How does an antibody grip a surface where greasy side chains lie among charged ones? Burying the former is favorable, but burying a charge is costly unless it finds a partner. That is the problem posed by the helices and loops of this target, a bacterial HTH-like domain-containing protein. Every structure and binding outcome here is predicted by a model, not measured.

The target's sequence: MICSKTFLGQKLKIMYENAQYNEKVLMIHVFGIKYADIIKENGYTANDIIQASGLKTTYVTELNKGMNISKYAIIKQEKDIF

The starting antibody Fv: VH: EVQLVQSGAEVKKPGESLRISCKGSGYTFTRYWIEWVRQMPGKGLEWMGDIYPYYSVTNYSPSFQGHVTISADKSISTAYLQWSSLKASDTAMYYCARGDPFNLNLFGYWGQGTLVTVSS VL: DIVMTQTPLSLPVTPGEPASISCKSSQSLSYGDGIFQLLTWYLQKPGQSPQLLIYWASNRASGVPDRFSGSGSGTDFTLKISRVEAEDVGVYYCQNIKTFLVTFGQGTKLEIK

Modelled complex:
């Protein structure tokens, strides 16, 4: 499935903003774990996605961490709409 | 390239059992939902249920709960749709589709369909 | 369950003319304060499997010609074809993707007059 940078960025922003205060950065990591493969398949970088999200550019590092964790971990799977 | 290849057409009698298959290739099979969709002759699309093969987690449409069983064999990248006792009303085309890996329910890739005919 | 209602069910069209298909949902398909509209369109050409056409109400899938466009929000959605070609014949289905319980519209059969 081809995904736009805009979709991925907006999804990241929504996940970040909906997270509890003490879990906002953790949700960037969760996003990175979930979407690492599709980001790479589309040739995007973490910077591309952070820019599309409108979140602070300092969060590029946190998204990269989540994407690297995806090599070793998957998110607990429930059938979740978004 | 992503492909979903389904087992061949079936002709059965009421009361017989049946298992049809959907083999996925060109992607990491266990990281995507496999969706099953029925299309009765001349009718529209009806979602039956799905499976996430990594955990063997299934969901069923209420209309099909208890009538069919959805399963998967990860070692051969294959999902199954199974009836223990077919009815004439099960005559239909059955499609598998690959669901979005993030539970978005976007059916981006479809199998070719398996025609099941149940008649006395 | 979210009920998806399509109109018309049959749509005869002269080649080169526009076509429009309506899909209404029994509940809002908006997500993220309206940023996403969780509605998908499929085309099933005669004798073929369905194929993804439009996702999130307005985004064309890869390889879909720009004569196809989707619009709408909340409960009201429209698929438009600016100039119908012979290859566009088939049945168009809308799909709710907001809930895990997937539901389709009844289908709109597009055919050449």
């Amino acid at each position: 499935m081809i995904c736009s940078k805009t979709f991925l960025g907006q999804k990241l922003k929504i996940m970040y903003e909906n997270a509890q205060y003490n879990e906002k950065v953790l949700m960037i990591h969760v996003f990175g774990i979930k979407y690492a493969d599709i980001i790479k398949e589309n040739g995007y970088t973490a910077n591309d996605i952070i820019q599309a999200s409108g979140l602070k550019t300092t969060y590029v590092t946190e998204l990269n961490k989540g994407m690297n964790i995806s090599k070793y971990a998957i998110i607990k799977q429930e059938k979740d709409i978004f | 390239e992503v492909q979903l290849v389904q087992s061949g057409a079936e002709v059965k009698k009421p009361g017989e059992s049946l298992r049809i298959s959907c083999k996925g290739s060109g992607y990491t099979f266990t990281r995507y939902w496999i969706e099953w969709v029925r299309q009765m002759p001349g009718k529209g699309l009806e979602w039956m249920g799905d499976i996430y093969p990594y955990y063997s987690v299934t969901n069923y449409s209420p209309s099909f709960q208890g009538h069919v069983t959805i399963s998967a064999d990860k070692s051969i990248s294959t999902a199954y749709l199974q009836w223990s006792s077919l009815k004439a009303s099960d005559t239909a085309m059955y499609y598998c589709a690959r669901g979005d890996p993030f539970n978005l329910n976007l059916f981006g890739y479809w199998g070719q369909g398996t025609l099941v005919t149940v008649s006395s | 369950d979210i009920v998806m209602t399509q109109t018309p069910l049959s749509l005869p069209v002269t080649p080169g003319e526009p076509a429009s298909i309506s899909c209404k949902s029994s509940q809002s398909l908006s997500y993220g304060d309206g940023i996403f509209q969780l509605l998908t369109w499929y085309l099933q050409k005669p004798g073929q499997s369905p194929q993804l056409l439009i996702y999130w109400a307005s985004n064309r899938a890869s390889g879909v010609p720009d004569r196809f466009s989707g619009s709408g929000s909340g409960t009201d959605f429209t698929l438009k074809i600016s100039r119908v070609e012979a290859e566009d014949v088939g049945v168009y289905y809308c799909q709710n993707i907001k809930t895990f319980l997937v539901t389709f519209g009844q289908g709109t059969k597009l055919e050449i007059k």

Numbering is sequential along each chain, and antibody residues are marked heavy or light. Each trial mutates the template, meaning the best design so far, and is compared with it.

What does light F100R, in CDR-L3, do to the starting design? Predicted binding is stronger, and this becomes the template. The model cannot place the starting antibody reliably, so there are no old contacts to compare. The arginine grazes target E78, K79 and I81, and its charge may suit the nearby glutamate.

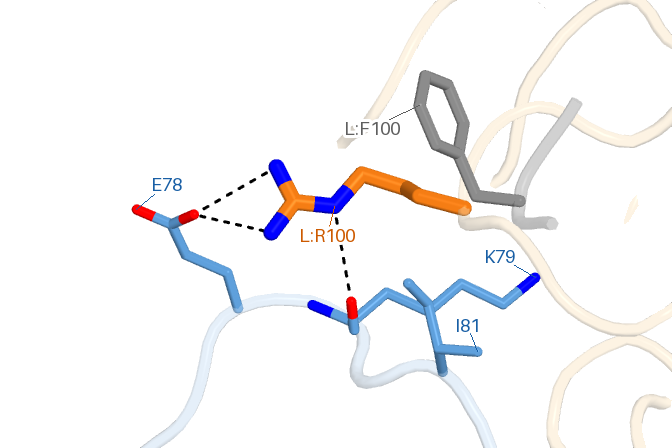
Light F100R beside target E78, K79 and I81, with the old side chain gray, the new one orange and target residues blue. In every panel, a dashed line is a polar contact in that particular model; some don't hold up in repeat predictions, and the text doesn't count them.

What follows from pairing heavy D50S in CDR-H2 with light I35Y in CDR-L1? The modelled interaction gets stronger, and both are kept. The serine gives up a salt bridge to target K79, while the tyrosine keeps isoleucine's contact with target Q10 but not I14. Elsewhere, light Y55 meets target I2, and CDR-H3 leaves target M1. These exchanges do not clearly explain the gain, and neither mutation can be credited alone.

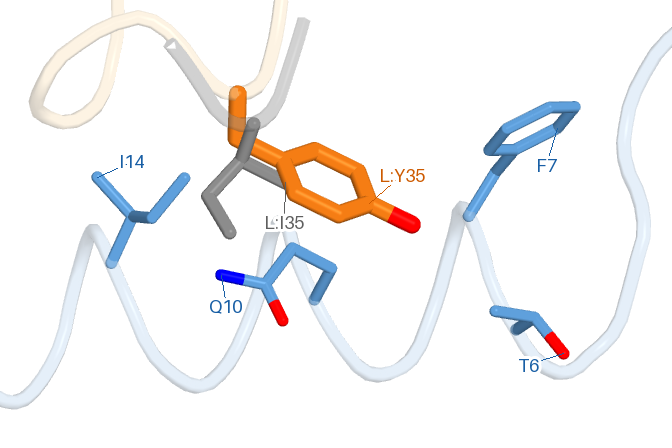
Light I35Y with target T6, F7, Q10 and I14.

How does adding a hydroxyl in CDR-H3, through heavy F102Y, turn out? It is predicted to weaken binding, so phenylalanine stays. The old ring nestles among target C3, F7, L8, K11, Y35 and F82. Tyrosine instead lies against target K34, Y35 and I38, with a backbone hydrogen bond to that Y35. The hydroxyl may be unwelcome in the largely nonpolar original surroundings.

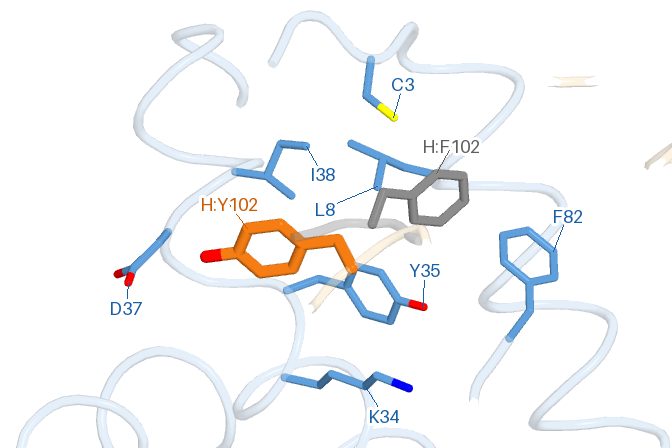
Heavy F102Y among target C3, L8, K34, Y35, I38 and F82.

What if light Y31Q in CDR-L1 accompanies light Y55K in the framework? By the model, this variant is far less likely to bind, and it is dropped. Light Y31 covers target K11, I14 and F82 in the template, and light Y55 rests on target I2. The variant has no dependable pose. Lost aromatic packing is a plausible cause, at either position or both.

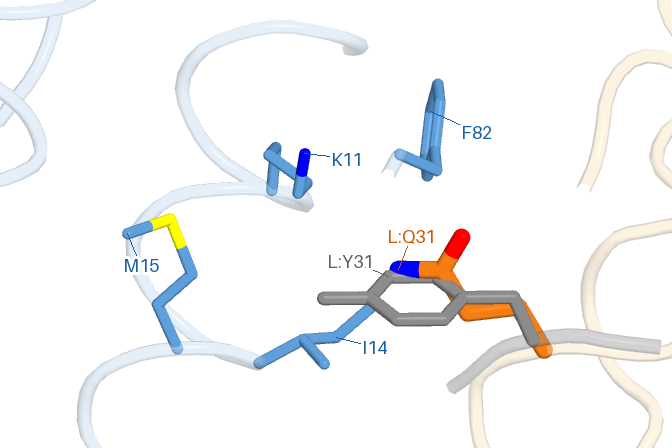
Light Y31Q laid onto the template's pose, with target K11, I14, M15 and F82.

What comes of heavy R31K and heavy Y32H, both in CDR-H1? Predicted binding is about the same, and the template stands. Lysine preserves the salt bridge to target D37, suggesting that either positive side chain serves. The tyrosine only brushes target M1 and E41, so little seems lost when histidine makes no lasting contact.

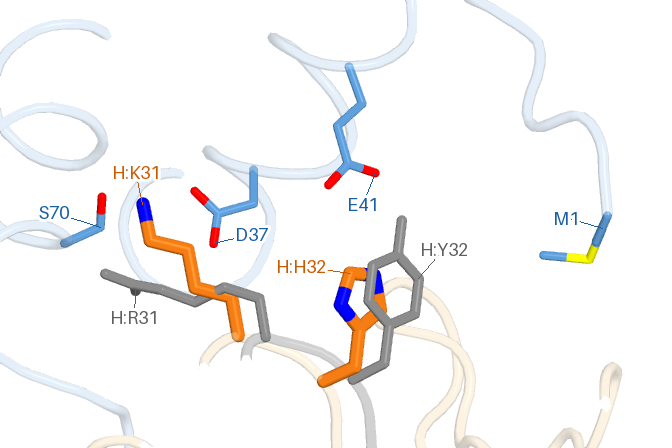
Heavy R31K and Y32H with target M1, D37, E41 and S70.

How does heavy N103M in CDR-H3 fare alongside light Y35K? The modelled interaction gets much weaker, and neither is kept. The asparagine lies against target F82 and the tyrosine against target Q10, whereas the variant cannot be placed with confidence. Either the loss of a small polar amide or the swap of a ring for a charge could be responsible.

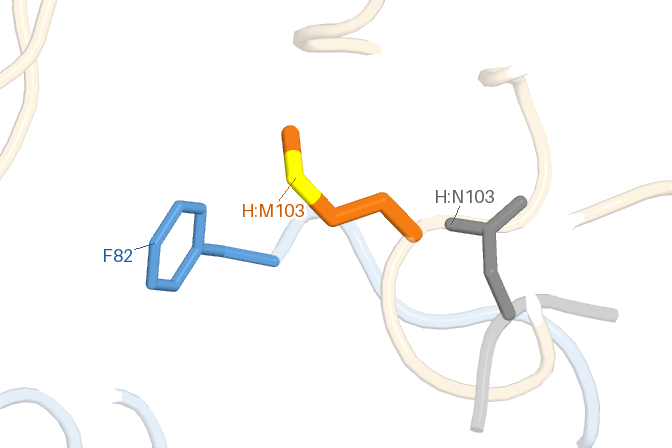
Heavy N103M with target F82.

And heavy L106F in CDR-H3, combined with light Y35H? Predicted binding is far weaker, leaving the template unchanged. The leucine touches target I2 and the tyrosine target Q10, but no convincing complex emerges after mutation. Phenylalanine might crowd the loop, or histidine might offer too little nonpolar surface; this trial cannot separate them.

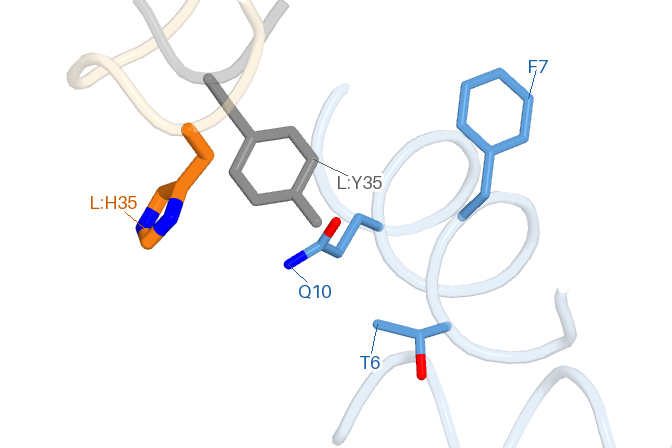
Light Y35H with target T6, F7 and Q10.

What does a positive charge in CDR-H2, from heavy V57R, bring? The modelled interaction is essentially unchanged, and valine stays. Valine has no consistent target contact, and arginine merely skims target K76, Q77 and E78. Heavy L104 gains packing against target K79 as heavy P101 loses it against target I38, perhaps an even trade.

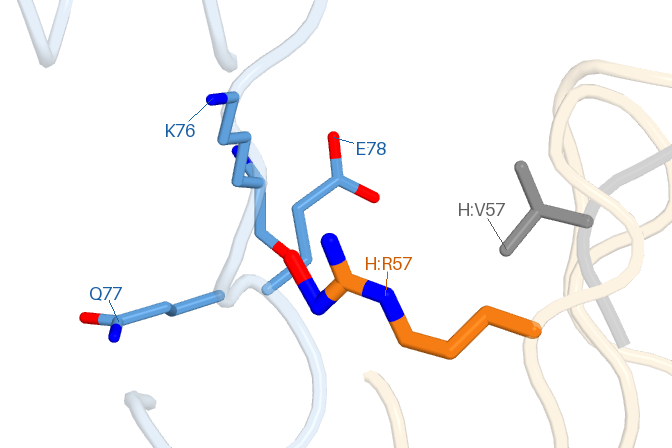
Heavy V57R with target K76, Q77 and E78.

What about a negative charge in CDR-L3, from light V102E? It is predicted to strengthen binding greatly and joins the template. Valine hardly reaches target K79, while glutamate lies along it and forms a salt bridge, so length and charge together probably explain the gain. CDR-H3 also adjusts: heavy P101 and F102 gain backbone hydrogen bonds to target K34 and Y35, respectively. Some packing on target C3 and I38 is lost, as is the bridge from heavy R31 to target D37.

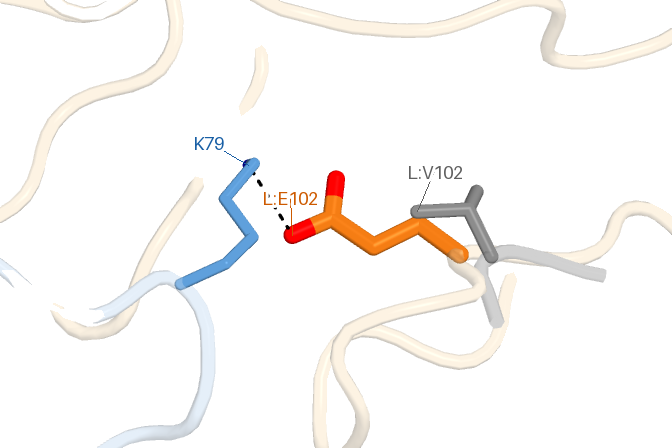
Light V102E with target K79, the old binder laid onto the new pose.

What happens when heavy N103G removes a CDR-H3 side chain? The model makes binding far less likely, so asparagine remains. In this template it touches target I2 and hydrogen-bonds to the backbone of target C3; with glycine, no reliable pose is found. Glycine probably both removes an anchor and loosens the loop.

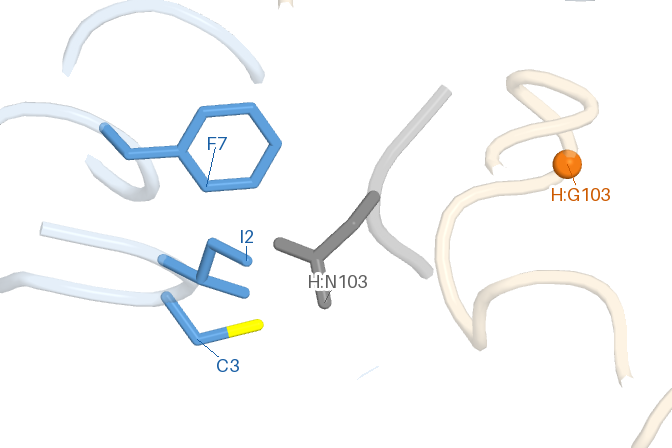
Heavy N103G laid onto the template's pose, with target I2, C3 and F7.

How does exchanging aromatics in CDR-H1, by heavy W33F, play out? Predicted binding is much weaker, and tryptophan is retained. Its broad ring spans target Q77, E78 and K79, while the phenylalanine variant has no trustworthy placement. The smaller ring may cover too little of these long side chains, whose carbon stems offer packing despite their polar tips.

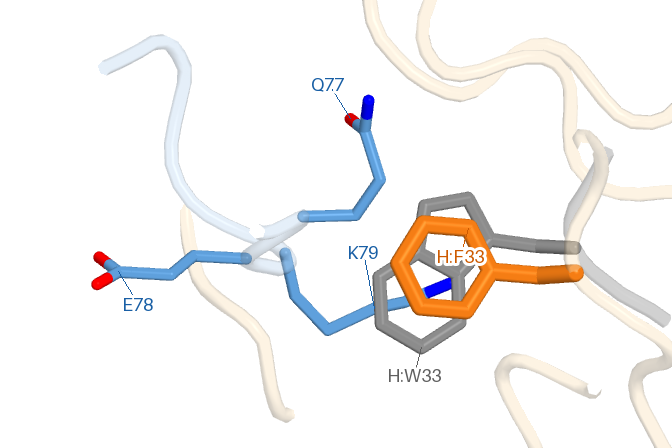
Heavy W33F with target Q77, E78 and K79.

What does heavy V57R do on the present template, together with light K98R in CDR-L3? The modelled interaction gets stronger, and both are carried forward. Heavy R57 forms a salt bridge with target E78 where valine had no stable contact, while light R100 loses its own bridge to that glutamate. Light R98 leans on target F82, whereas lysine only grazed target I81. Since heavy V57R alone made little difference on an earlier template, the gain could reflect light K98R, the changed context, or both.

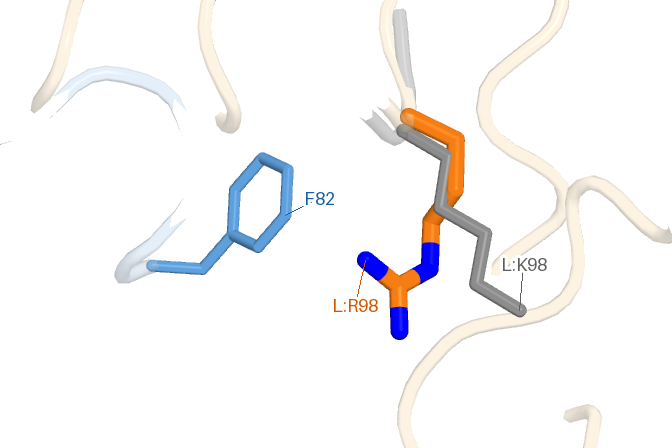
Light K98R with target F82.

Where do heavy P101F in CDR-H3 and light Y55F lead? They are predicted to weaken binding sharply and are discarded. Proline touches target Q77 and makes a backbone hydrogen bond to target K34; its replacement meets target M1, C3 and I38 in a shifted pose. The light ring moves from target I2 to M1 and F7, and heavy F102 loses its hold on target K34, Y35 and I38. Unseating CDR-H3 may be the cost, though neither mutation is isolated.

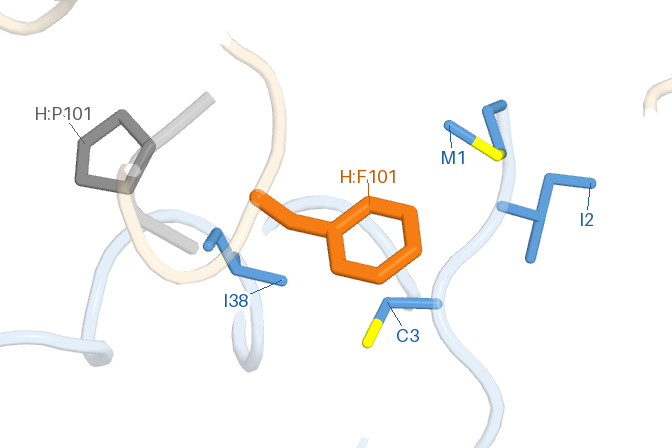
Heavy P101F with target M1, I2, C3 and I38, the old binder laid onto the new pose.

What is the effect of heavy L104I, which moves a methyl branch in CDR-H3? The variant is much less likely to bind, by the model, and leucine stays. Leucine fits against target F7, K11 and F82, but isoleucine meets target I81 instead, and heavy P101 loses its hydrogen bond to target K34. The two side chains are similarly greasy, so shape is the likely issue.

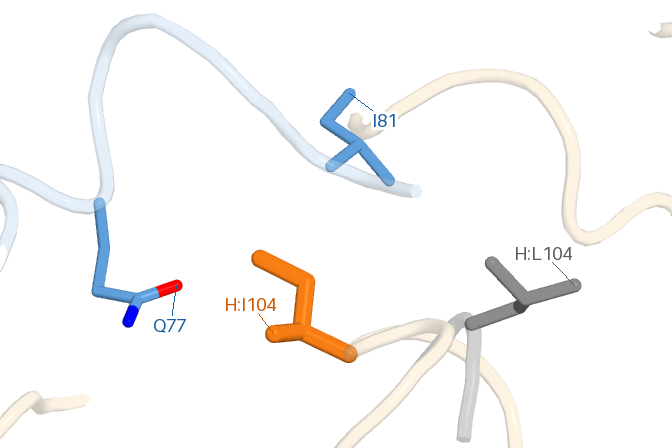
Heavy L104I with target Q77 and I81, the old binder laid onto the new pose.

How does the design respond to light Y35S? The modelled interaction gets far weaker, so tyrosine is kept. Serine replaces packing against target Q10 with a hydrogen bond to it. The antibody shifts, and heavy P101 and F102 lose their backbone hydrogen bonds. The bulk of the tyrosine apparently helps to set the pose in a way that the new bond cannot.

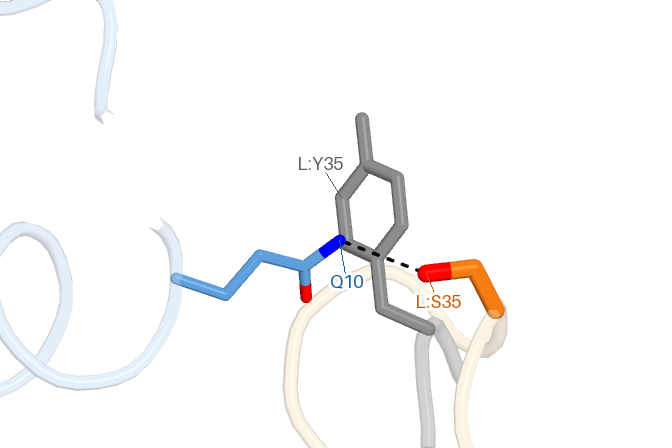
Light Y35S with target Q10, the old binder laid onto the new pose.

What results from heavy Y52L in CDR-H2? Predicted binding is far weaker, and the template holds. Tyrosine rests against target Q77, while leucine only brushes target I74. In the altered pose, heavy W33 leaves target Q77 and E78, and new hydrogen bonds to the backbone of target S70 and I74 seem not to compensate. The ring may help hold the heavy chain against this loop.

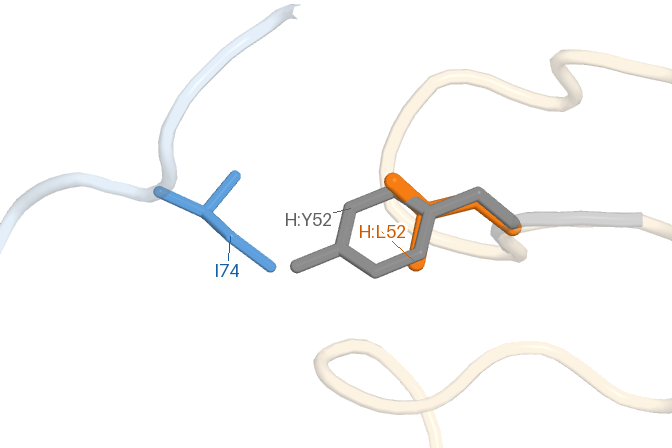
Heavy Y52L with target I74, the old binder laid onto the new pose.

The best design overall carries heavy D50S and V57R with light I35Y, K98R, F100R and V102E. Its interface is confidently modelled, and its predicted binding is far stronger than that of the start.

Its sequence: VH: EVQLVQSGAEVKKPGESLRISCKGSGYTFTRYWIEWVRQMPGKGLEWMGSIYPYYSRTNYSPSFQGHVTISADKSISTAYLQWSSLKASDTAMYYCARGDPFNLNLFGYWGQGTLVTVSS VL: DIVMTQTPLSLPVTPGEPASISCKSSQSLSYGDGYFQLLTWYLQKPGQSPQLLIYWASNRASGVPDRFSGSGSGTDFTLKISRVEAEDVGVYYCQNIRTRLETFGQGTKLEIK

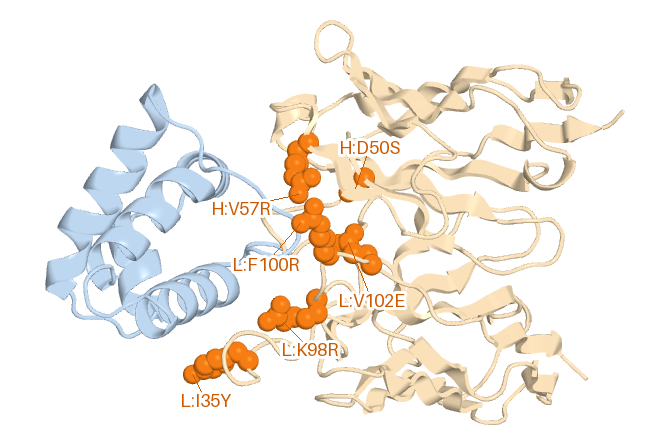
The whole final complex, with the target pale blue, the binder pale orange and side chains that differ from the start as orange spheres.

What, then, does this target want? The predictions favor opposite charges around its Q77 to K79 loop, most clearly light E102 for target K79, which also pairs with heavy E35. Positive side chains at heavy 57 and 31 meet target E78 and D37, though their individual value is less certain. Broad aromatics, heavy W33 and Y52, cover that loop.

In CDR-H3, the predictions favor heavy P101 and F102 seated against target K34 and Y35, the amide of heavy N103 near the backbone of target C3, and heavy L104 against target F7, K11 and F82. On the light chain, they favor rings such as Y31 and Y35 along the target helix bearing Q10 and I14. They argue against shrinking these rings, adding a hydroxyl at heavy 102, putting glycine at heavy 103 or moving the branch at heavy 104, however conservative some of those mutations look.